The target is a Trm112 family protein from Poribacteria bacterium.

Target sequence: MPIKEDLLQILCCPITKIPVRMLEPAELEQVNHQIATTKVANVGGEIVERPLDEGLITENDQTIYRVTANIPNMIPDEGIPVVTDLLSLTNS

Starting binder sequence: SSLSASVKETIEKAKRIAEEFKEQIKENPELKGRIHAAVFRDPEKNTVIVIFFDGRNPEKIEKLKKEPGAVGISNLGDDEGFKEFMDALDEIAQ

The predicted pose of the binder on its target:
């Protein structure tokens, strides 16, 4: 079941309070490609080893939070920082 | 009311979402130990932040309890945890 609009409306980055949106399918594919081909670290310094089923991204495109089984795992240390100089997450 | 409309709206939506998660747990009991919620208050702005997360890692739960403004962390798959979450939101709404 997809994440409902009401959930998205109340969710924000727990650190910056910036609202989040769902990663689009092309963005999800790009992030999962990076997870599979490089060492992607979360905020806590842990390497992300599993692909995302779905993701949330802050509206300023700075941080991704994984969603698994419709659980938006918004633990601050498990956020995935977006490194814009390595790739474009817009998948243009 | 002295409570801001934004805080009240957030509380109402968070409660509805928690009820939806409780229904999802009925359909998939594996989620029982996973779906957790945390409530934080910003004392400067009298605002509320609700997050949901996978609560299988006790170290992450303990770290969340240390975050500024932490009100409580609840296992939504447990009837007492669900009640604690709903009561915490009701207390803020007062």
């Amino acid at each position: 079941m997809p994440i409902k609009e009401d959930l998205l409306q109340i969710l924000c980055c727990p650190i910056t309070k910036i609202p989040v949106r769902m990663l689009e399918p092309a963005e999800l594919e790009q992030v999962n490609h990076q997870i599979a081909t490089t060492k992607v670290a979360n905020v806590g310094g842990e390497i992300v080893e599993r692909p995302l089923d779905e993701g949330l991204i802050t509206e300023n495109d700075q941080t991704i939070y994984r969603v698994t089984a419709n659980i938006p795992n918004m633990i601050p240390d498990e956020g995935i920082p977006v490194v814009t100089d390595l790739l474009s997450l817009t998948n243009s | 009311s002295s409570l801001s409309a934004s805080v009240k709206e957030t509380i109402e939506k968070a409660k509805r979402i928690a009820e939806e998660f409780k229904e999802q747990i009925k359909e998939n009991p594996e989620l029982k130990g996973r779906i957790h919620a945390a409530v934080f208050r910003d004392p400067e702005k009298n605002t509320v932040i609700v997050i949901f997360f996978d609560g299988r890692n006790p170290e992450k739960i303990e770290k969340l309890k240390k975050e500024p403004g932490a009100v409580g962390i609840s296992n939504l798959g447990d009837d007492e945890g669900f009640k604690e979450f709903m009561d915490a939101l009701d207390e803020i709404a007062q």

All structures and outcomes here are computed predictions, and none has been tested experimentally.

## Design 1: I51A

Binder Ile51, on the second strand, rests against target Met74. With I51A, predicted affinity falls sharply. No reliable binding pose emerges, suggesting that alanine is too small to supply the hydrophobic packing needed here. The starting design remains the incumbent.

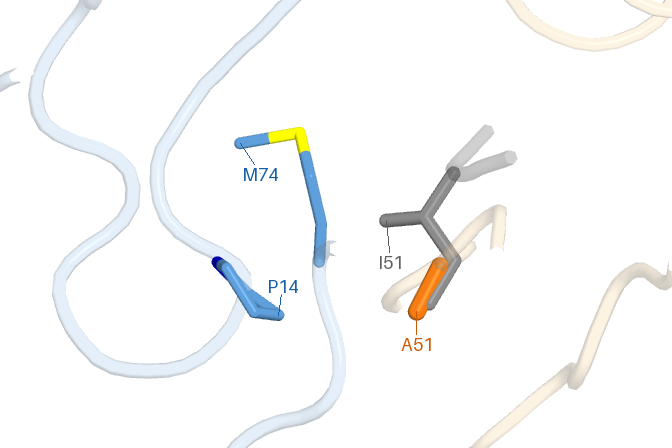
I51A beside target Pro14 and Met74, with the old side chain gray, the new one orange and target residues blue. Throughout, dashed lines are the polar contacts of just the one model drawn; the discussion ignores those that don't recur across predictions.

## Design 2: L64A

Binder Leu64, on the second helix, contacts target Pro76. When introduced into the incumbent, L64A is predicted to impair binding severely. The binder can no longer be placed with confidence, probably because covering the proline ring takes a larger nonpolar side chain.

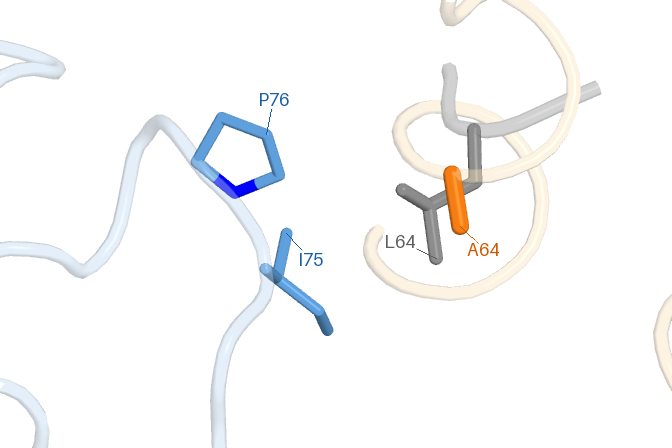
L64A with target Ile75 and Pro76.

## Design 3: K60H

Binder Lys60, also on the second helix, touches target Ile75 and forms salt bridges with Glu46 and Glu78. K60H is flagged for a large predicted affinity loss. Histidine keeps the Ile75 contact and hydrogen-bonds to Glu78, but the salt bridges disappear, as does the backbone hydrogen bond between binder Phe52 and target Met74. The ring may fit poorly and disturb the neighboring strand.

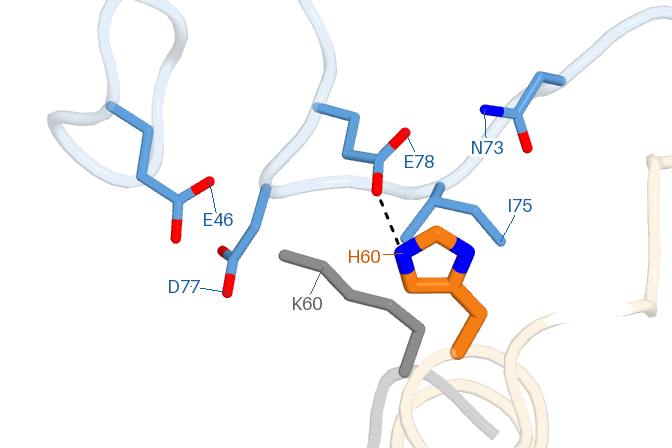
K60H among target Glu46, Ile75 and Glu78.

## Design 4: I17W/Q24I/I49V

On the binder's first helix, Ile17 contacts target Leu7 and Ile10, while Gln24 grazes target Met1. Binder Ile49, on the second strand, meets target Cys12 and Lys17. The modelled effect of I17W/Q24I/I49V is unfavorable. Trp17 lies against target Lys4 and Leu7, Ile24 against Met1, and Val49 keeps the old partners. Losing the contact between position 17 and target Ile10 may matter, but no swap is isolated.

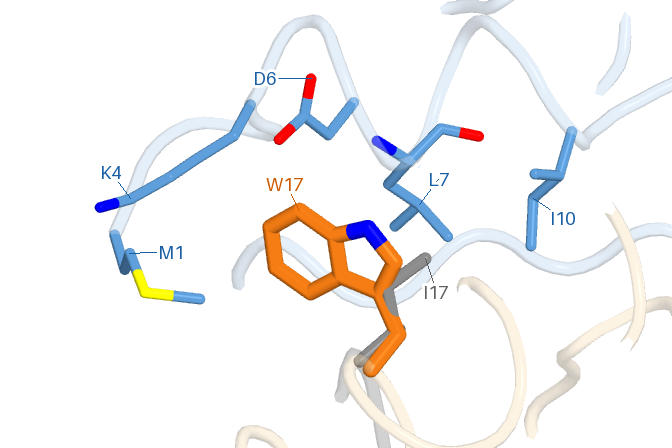
I17W near target Lys4, Leu7 and Ile10.

## Design 5: F21L/L31F/F53L

Binder Phe21 skims target Leu7, Asn70 and Pro72, and binder Leu31 skims Ala69 and Ile71. Phe53, on the binder's second strand, sits against target Asn73 and Ile75. With F21L/L31F/F53L, computed affinity drops steeply. No dependable pose remains, so contacts cannot show which swap is responsible.

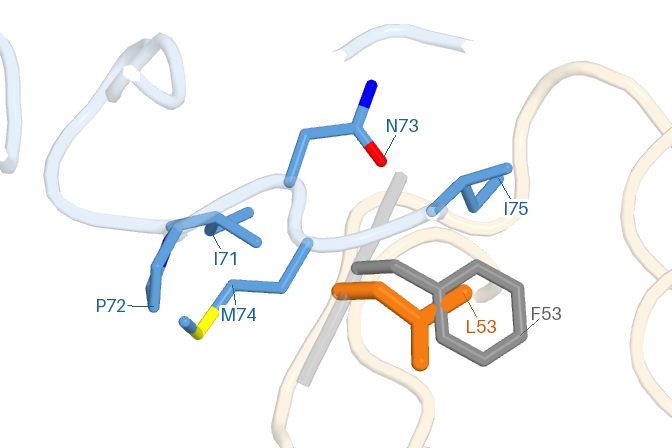
F53L alongside target Asn73, Met74 and Ile75.

## Design 6: I49G/E67T/P68E

Binder Ile49 contacts target Cys12 and Lys17. In a binder loop, Glu67 only brushes target Pro76, and Pro68 has no lasting partner. Introducing I49G/E67T/P68E improves predicted binding, and this design becomes the incumbent.

Gly49 and Thr67 make little contact, but Glu68 forms a backbone hydrogen bond with target Lys17, and binder Phe40 now reaches target Cys12 and Pro14. Removing the isoleucine side chain may let these surfaces settle together, although the swaps' contributions cannot be separated.

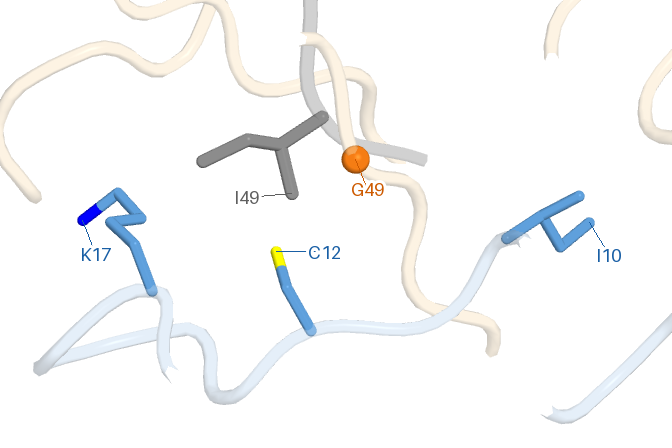
I49G near target Ile10, Cys12 and Lys17.

## Design 7: F53M

In the incumbent, binder Phe53 lies against target Met74 and Ile75. F53M registers as about neutral for predicted affinity and is not retained. Methionine keeps only the Ile75 contact, which suggests that a nonpolar chain can serve here without an aromatic ring.

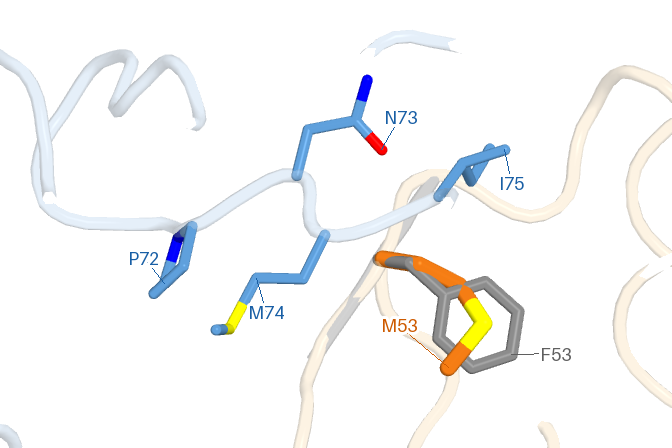
F53M beside target Met74 and Ile75.

## Design 8: A14L/F21Y/F40Y

Binder Ala14 scarcely reaches target Ile10, and binder Phe21 contacts target Ile71. Phe40, on the binder's first strand, covers target Cys12, Pro14 and Lys17. The prediction for A14L/F21Y/F40Y is strongly unfavorable.

Leu14 meets target Ile10, but binder Ile17 and Phe52 lose it. Tyr21 adds a hydrogen bond to the backbone of target Asn70, while Tyr40 keeps only Lys17. Crowding around Ile10 or a hydroxyl on the nonpolar Cys12 and Pro14 patch could each contribute.

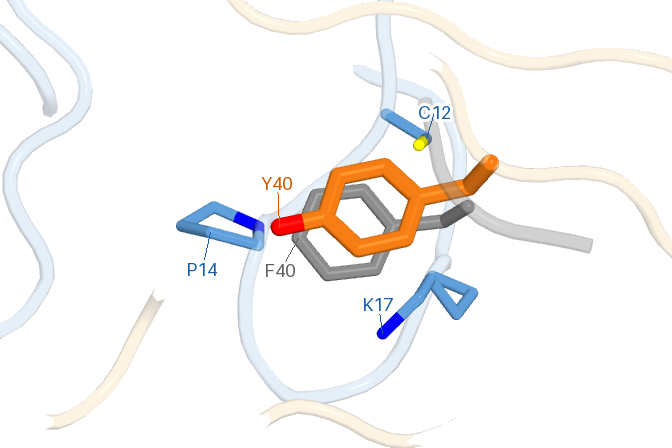
F40Y with target Cys12, Pro14 and Lys17.

## Design 9: I35R/F52E/D54S

Binder Phe52, on the second strand, nestles among target Leu7, Ile10 and Leu11. In the binder's loops, Ile35 touches target Ile71 and Asp54 has a backbone hydrogen bond with target Asn73. With I35R/F52E/D54S, expected affinity falls sharply. The complex has no reliable pose. Placing charges against hydrophobic surfaces is a plausible cause, though no single swap can be blamed.

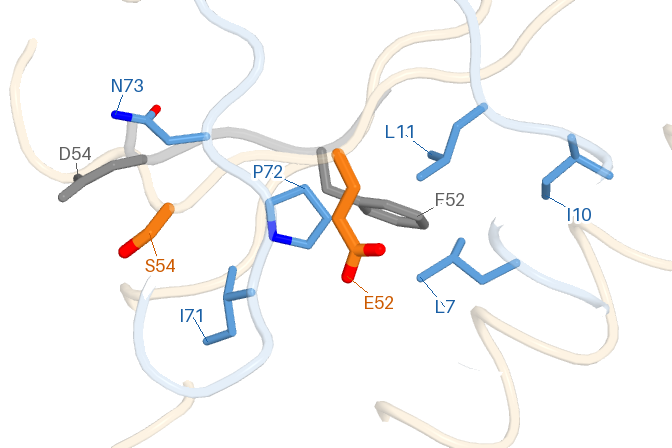
F52E/D54S near target Leu7, Ile10, Leu11 and Asn73.

## Design 10: L64I

Binder Leu64 still rests on target Pro76. When introduced, L64I improves modelled binding and joins the incumbent. Isoleucine keeps the proline contact, while binder Lys60 loses its salt bridge to target Glu46. Branching nearer the backbone may fit better, but the contacts do not explain the gain.

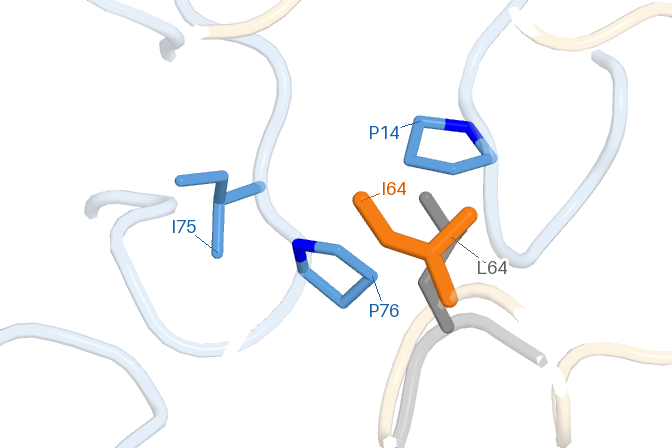
L64I with target Pro14, Ile75 and Pro76.

## Design 11: I17L

Binder Ile17 contacts Asp6, Leu7 and Ile10 on a target helix. I17L is flagged for a large loss of computed affinity. Leucine keeps Leu7 and Ile10 but not Asp6, and binder Val50 and Phe52 stop packing against target Ile10. Side-chain shape, beyond hydrophobicity alone, appears to hold this cluster together.

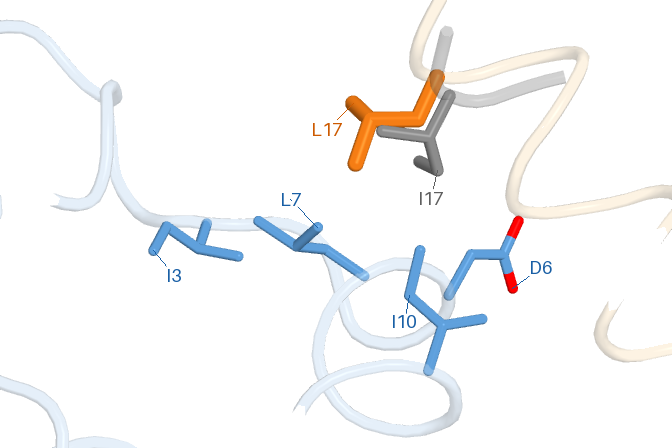
I17L facing target Asp6, Leu7 and Ile10.

## Design 12: R34L/F52L/K60R

Binder Arg34 grazes target Ile71, and binder Phe52 contacts target Leu7, Ile10, Leu11 and Pro72. Binder Lys60 touches target Ile75 and pairs with Glu78. R34L/F52L/K60R has essentially no predicted effect, so the incumbent stands.

Leu34 makes no steady contact, and Arg60 preserves lysine's interactions. Leu52 keeps target Leu7, Pro72 and the backbone bond to Met74, while binder Phe21 gains Leu7. A smaller hydrophobic residue at 52 thus seems tolerable, at least in this combination.

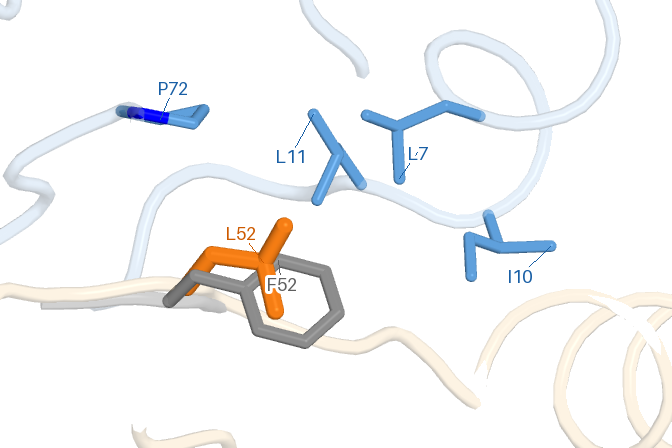
F52L among target Leu7, Ile10, Leu11 and Pro72.

## Design 13: F40M

Binder Phe40 lies across target Cys12, Pro14 and Lys17. With F40M, predicted affinity rises, and the swap is carried forward. Methionine keeps the same partners, while binder Asp42 gains contact with target Lys17 and binder Thr67 with target Pro14. The flexible chain probably lets its neighbors approach more closely than the rigid ring does.

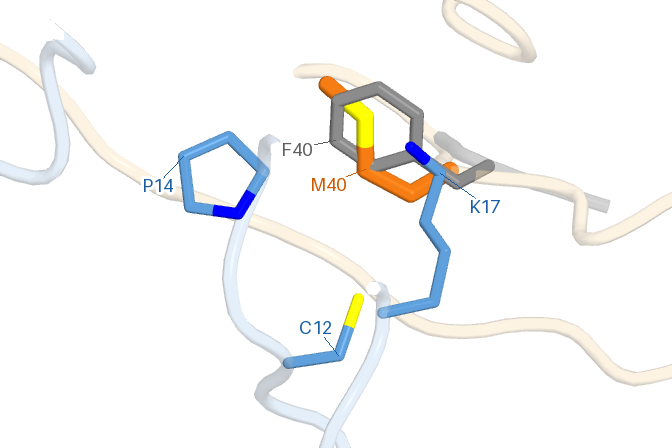
F40M against target Cys12, Pro14 and Lys17.

## Design 14: E27K

Binder Glu27, on the first helix, has no persistent target contact. Introducing E27K leaves predicted binding about the same, and the incumbent stays. Lysine also finds no partner, which likely explains why the charge reversal matters so little.

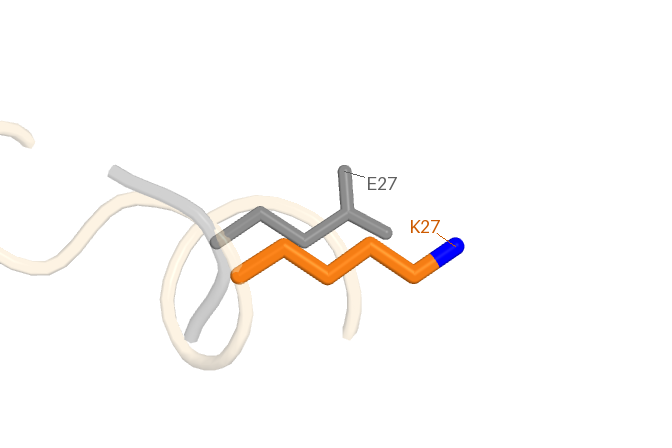
E27K, with no target residue close enough to be drawn.

## Design 15: F52D

Binder Phe52 contacts target Leu7, Ile10, Leu11 and Pro72, and its backbone bonds to that of Met74. F52D is flagged for a steep fall in predicted affinity. Aspartate retains only Pro72 and the backbone bond. Binder Ile35 also loses target Ile71, and binder Asp54 loses its bond to Asn73. A short, charged side chain appears unable to fill this hydrophobic site.

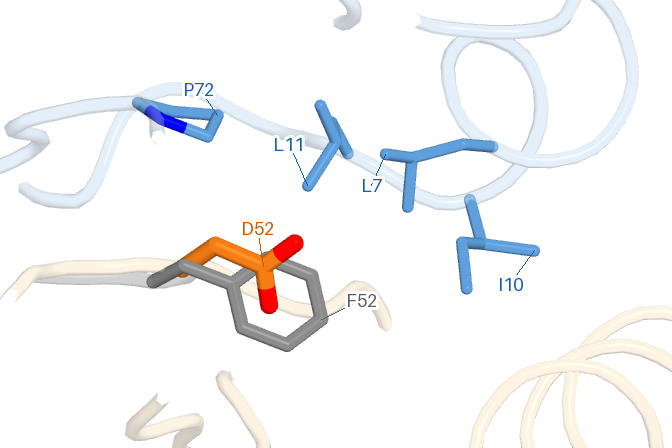
F52D among target Leu7, Ile10, Leu11 and Pro72.

## Design 16: K60A

Binder Lys60 lies against target Ile75 and forms a salt bridge with Glu78. K60A has little modelled effect on binding and is not adopted. Alanine still touches Ile75, so the salt bridge seems dispensable in this incumbent. The earlier histidine penalty may therefore reflect shape more than lost charge, although it arises in a different background.

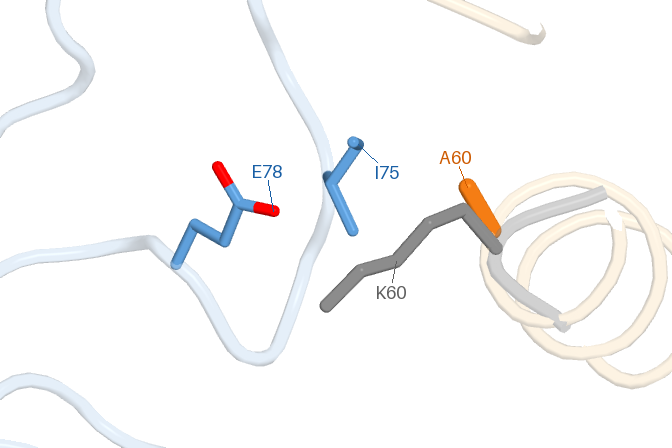
K60A beside target Ile75 and Glu78.

## Design 17: R16Q

Binder Arg16 forms a salt bridge with target Asp6 in the starting design but only brushes it in the incumbent. With R16Q, expected affinity holds steady, and the incumbent is unchanged. Glutamine likewise grazes Asp6, and binder Lys13 loses contact with target Ile10. Position 16 appears peripheral here.

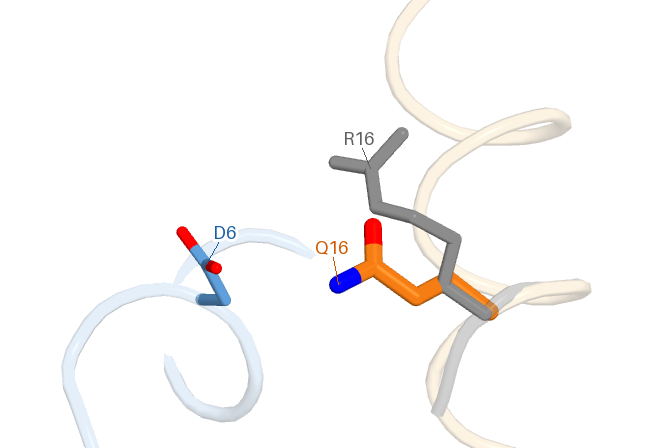
R16Q near target Asp6.

## Design 18: Q24L

Binder Gln24 touches target Met1 and hydrogen-bonds to its backbone. When introduced, Q24L has no appreciable effect on predicted binding and is not kept. Leucine makes no lasting contact, suggesting that interactions with this possibly mobile chain end add little.

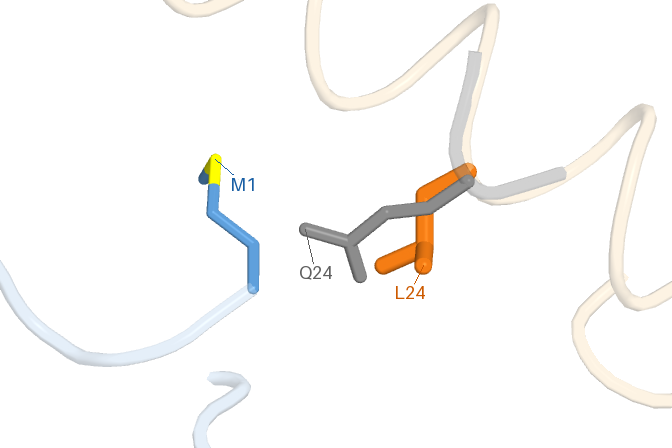
Q24L near target Met1.

## The best design and the target's preferences

The best is design 13, which carries F40M/I49G/L64I/E67T/P68E. It is predicted to bind far better than the starting design, with a confidently modelled interface.

Final binder sequence: SSLSASVKETIEKAKRIAEEFKEQIKENPELKGRIHAAVMRDPEKNTVGVIFFDGRNPEKIEKIKKTEGAVGISNLGDDEGFKEFMDALDEIAQ

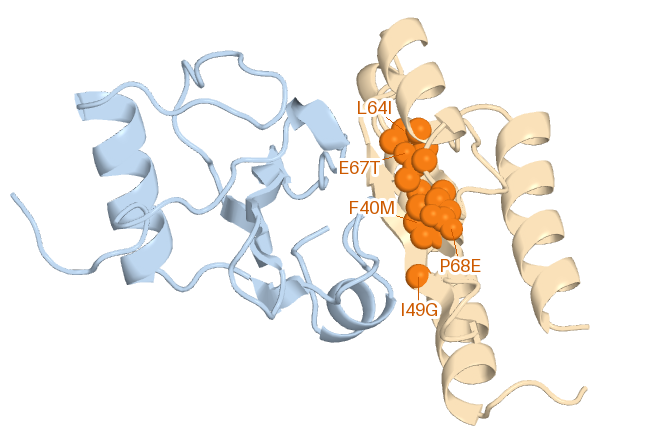
The final complex, with the target pale blue, the binder pale orange and side chains that differ from the start as orange spheres.

The predictions favor a hydrophobic interface around the binder's second strand, anchored by backbone hydrogen bonds from Val50 to target Ile10 and Cys12, and from Phe52 to target Met74. Binder position 52 needs a sizable nonpolar side chain for the target surface around Leu7 and Pro72. Isoleucine is the best residue tried at binder positions 17, 51 and 64, which face target Ile10, Met74 and Pro76, respectively. Near target Cys12, Pro14 and Lys17, the predictions favor binder Met40, with Gly49, Thr67 and Glu68 supported only as a group.

Binder position 53 accepts phenylalanine or methionine, and positions 16, 24 and 27 tolerate the single swaps tried. Position 60 can do without its charge, though histidine is disfavored. The predictions also argue against alanine at 51 or 64, an acidic residue at 52, and even the conservative change to leucine at 17.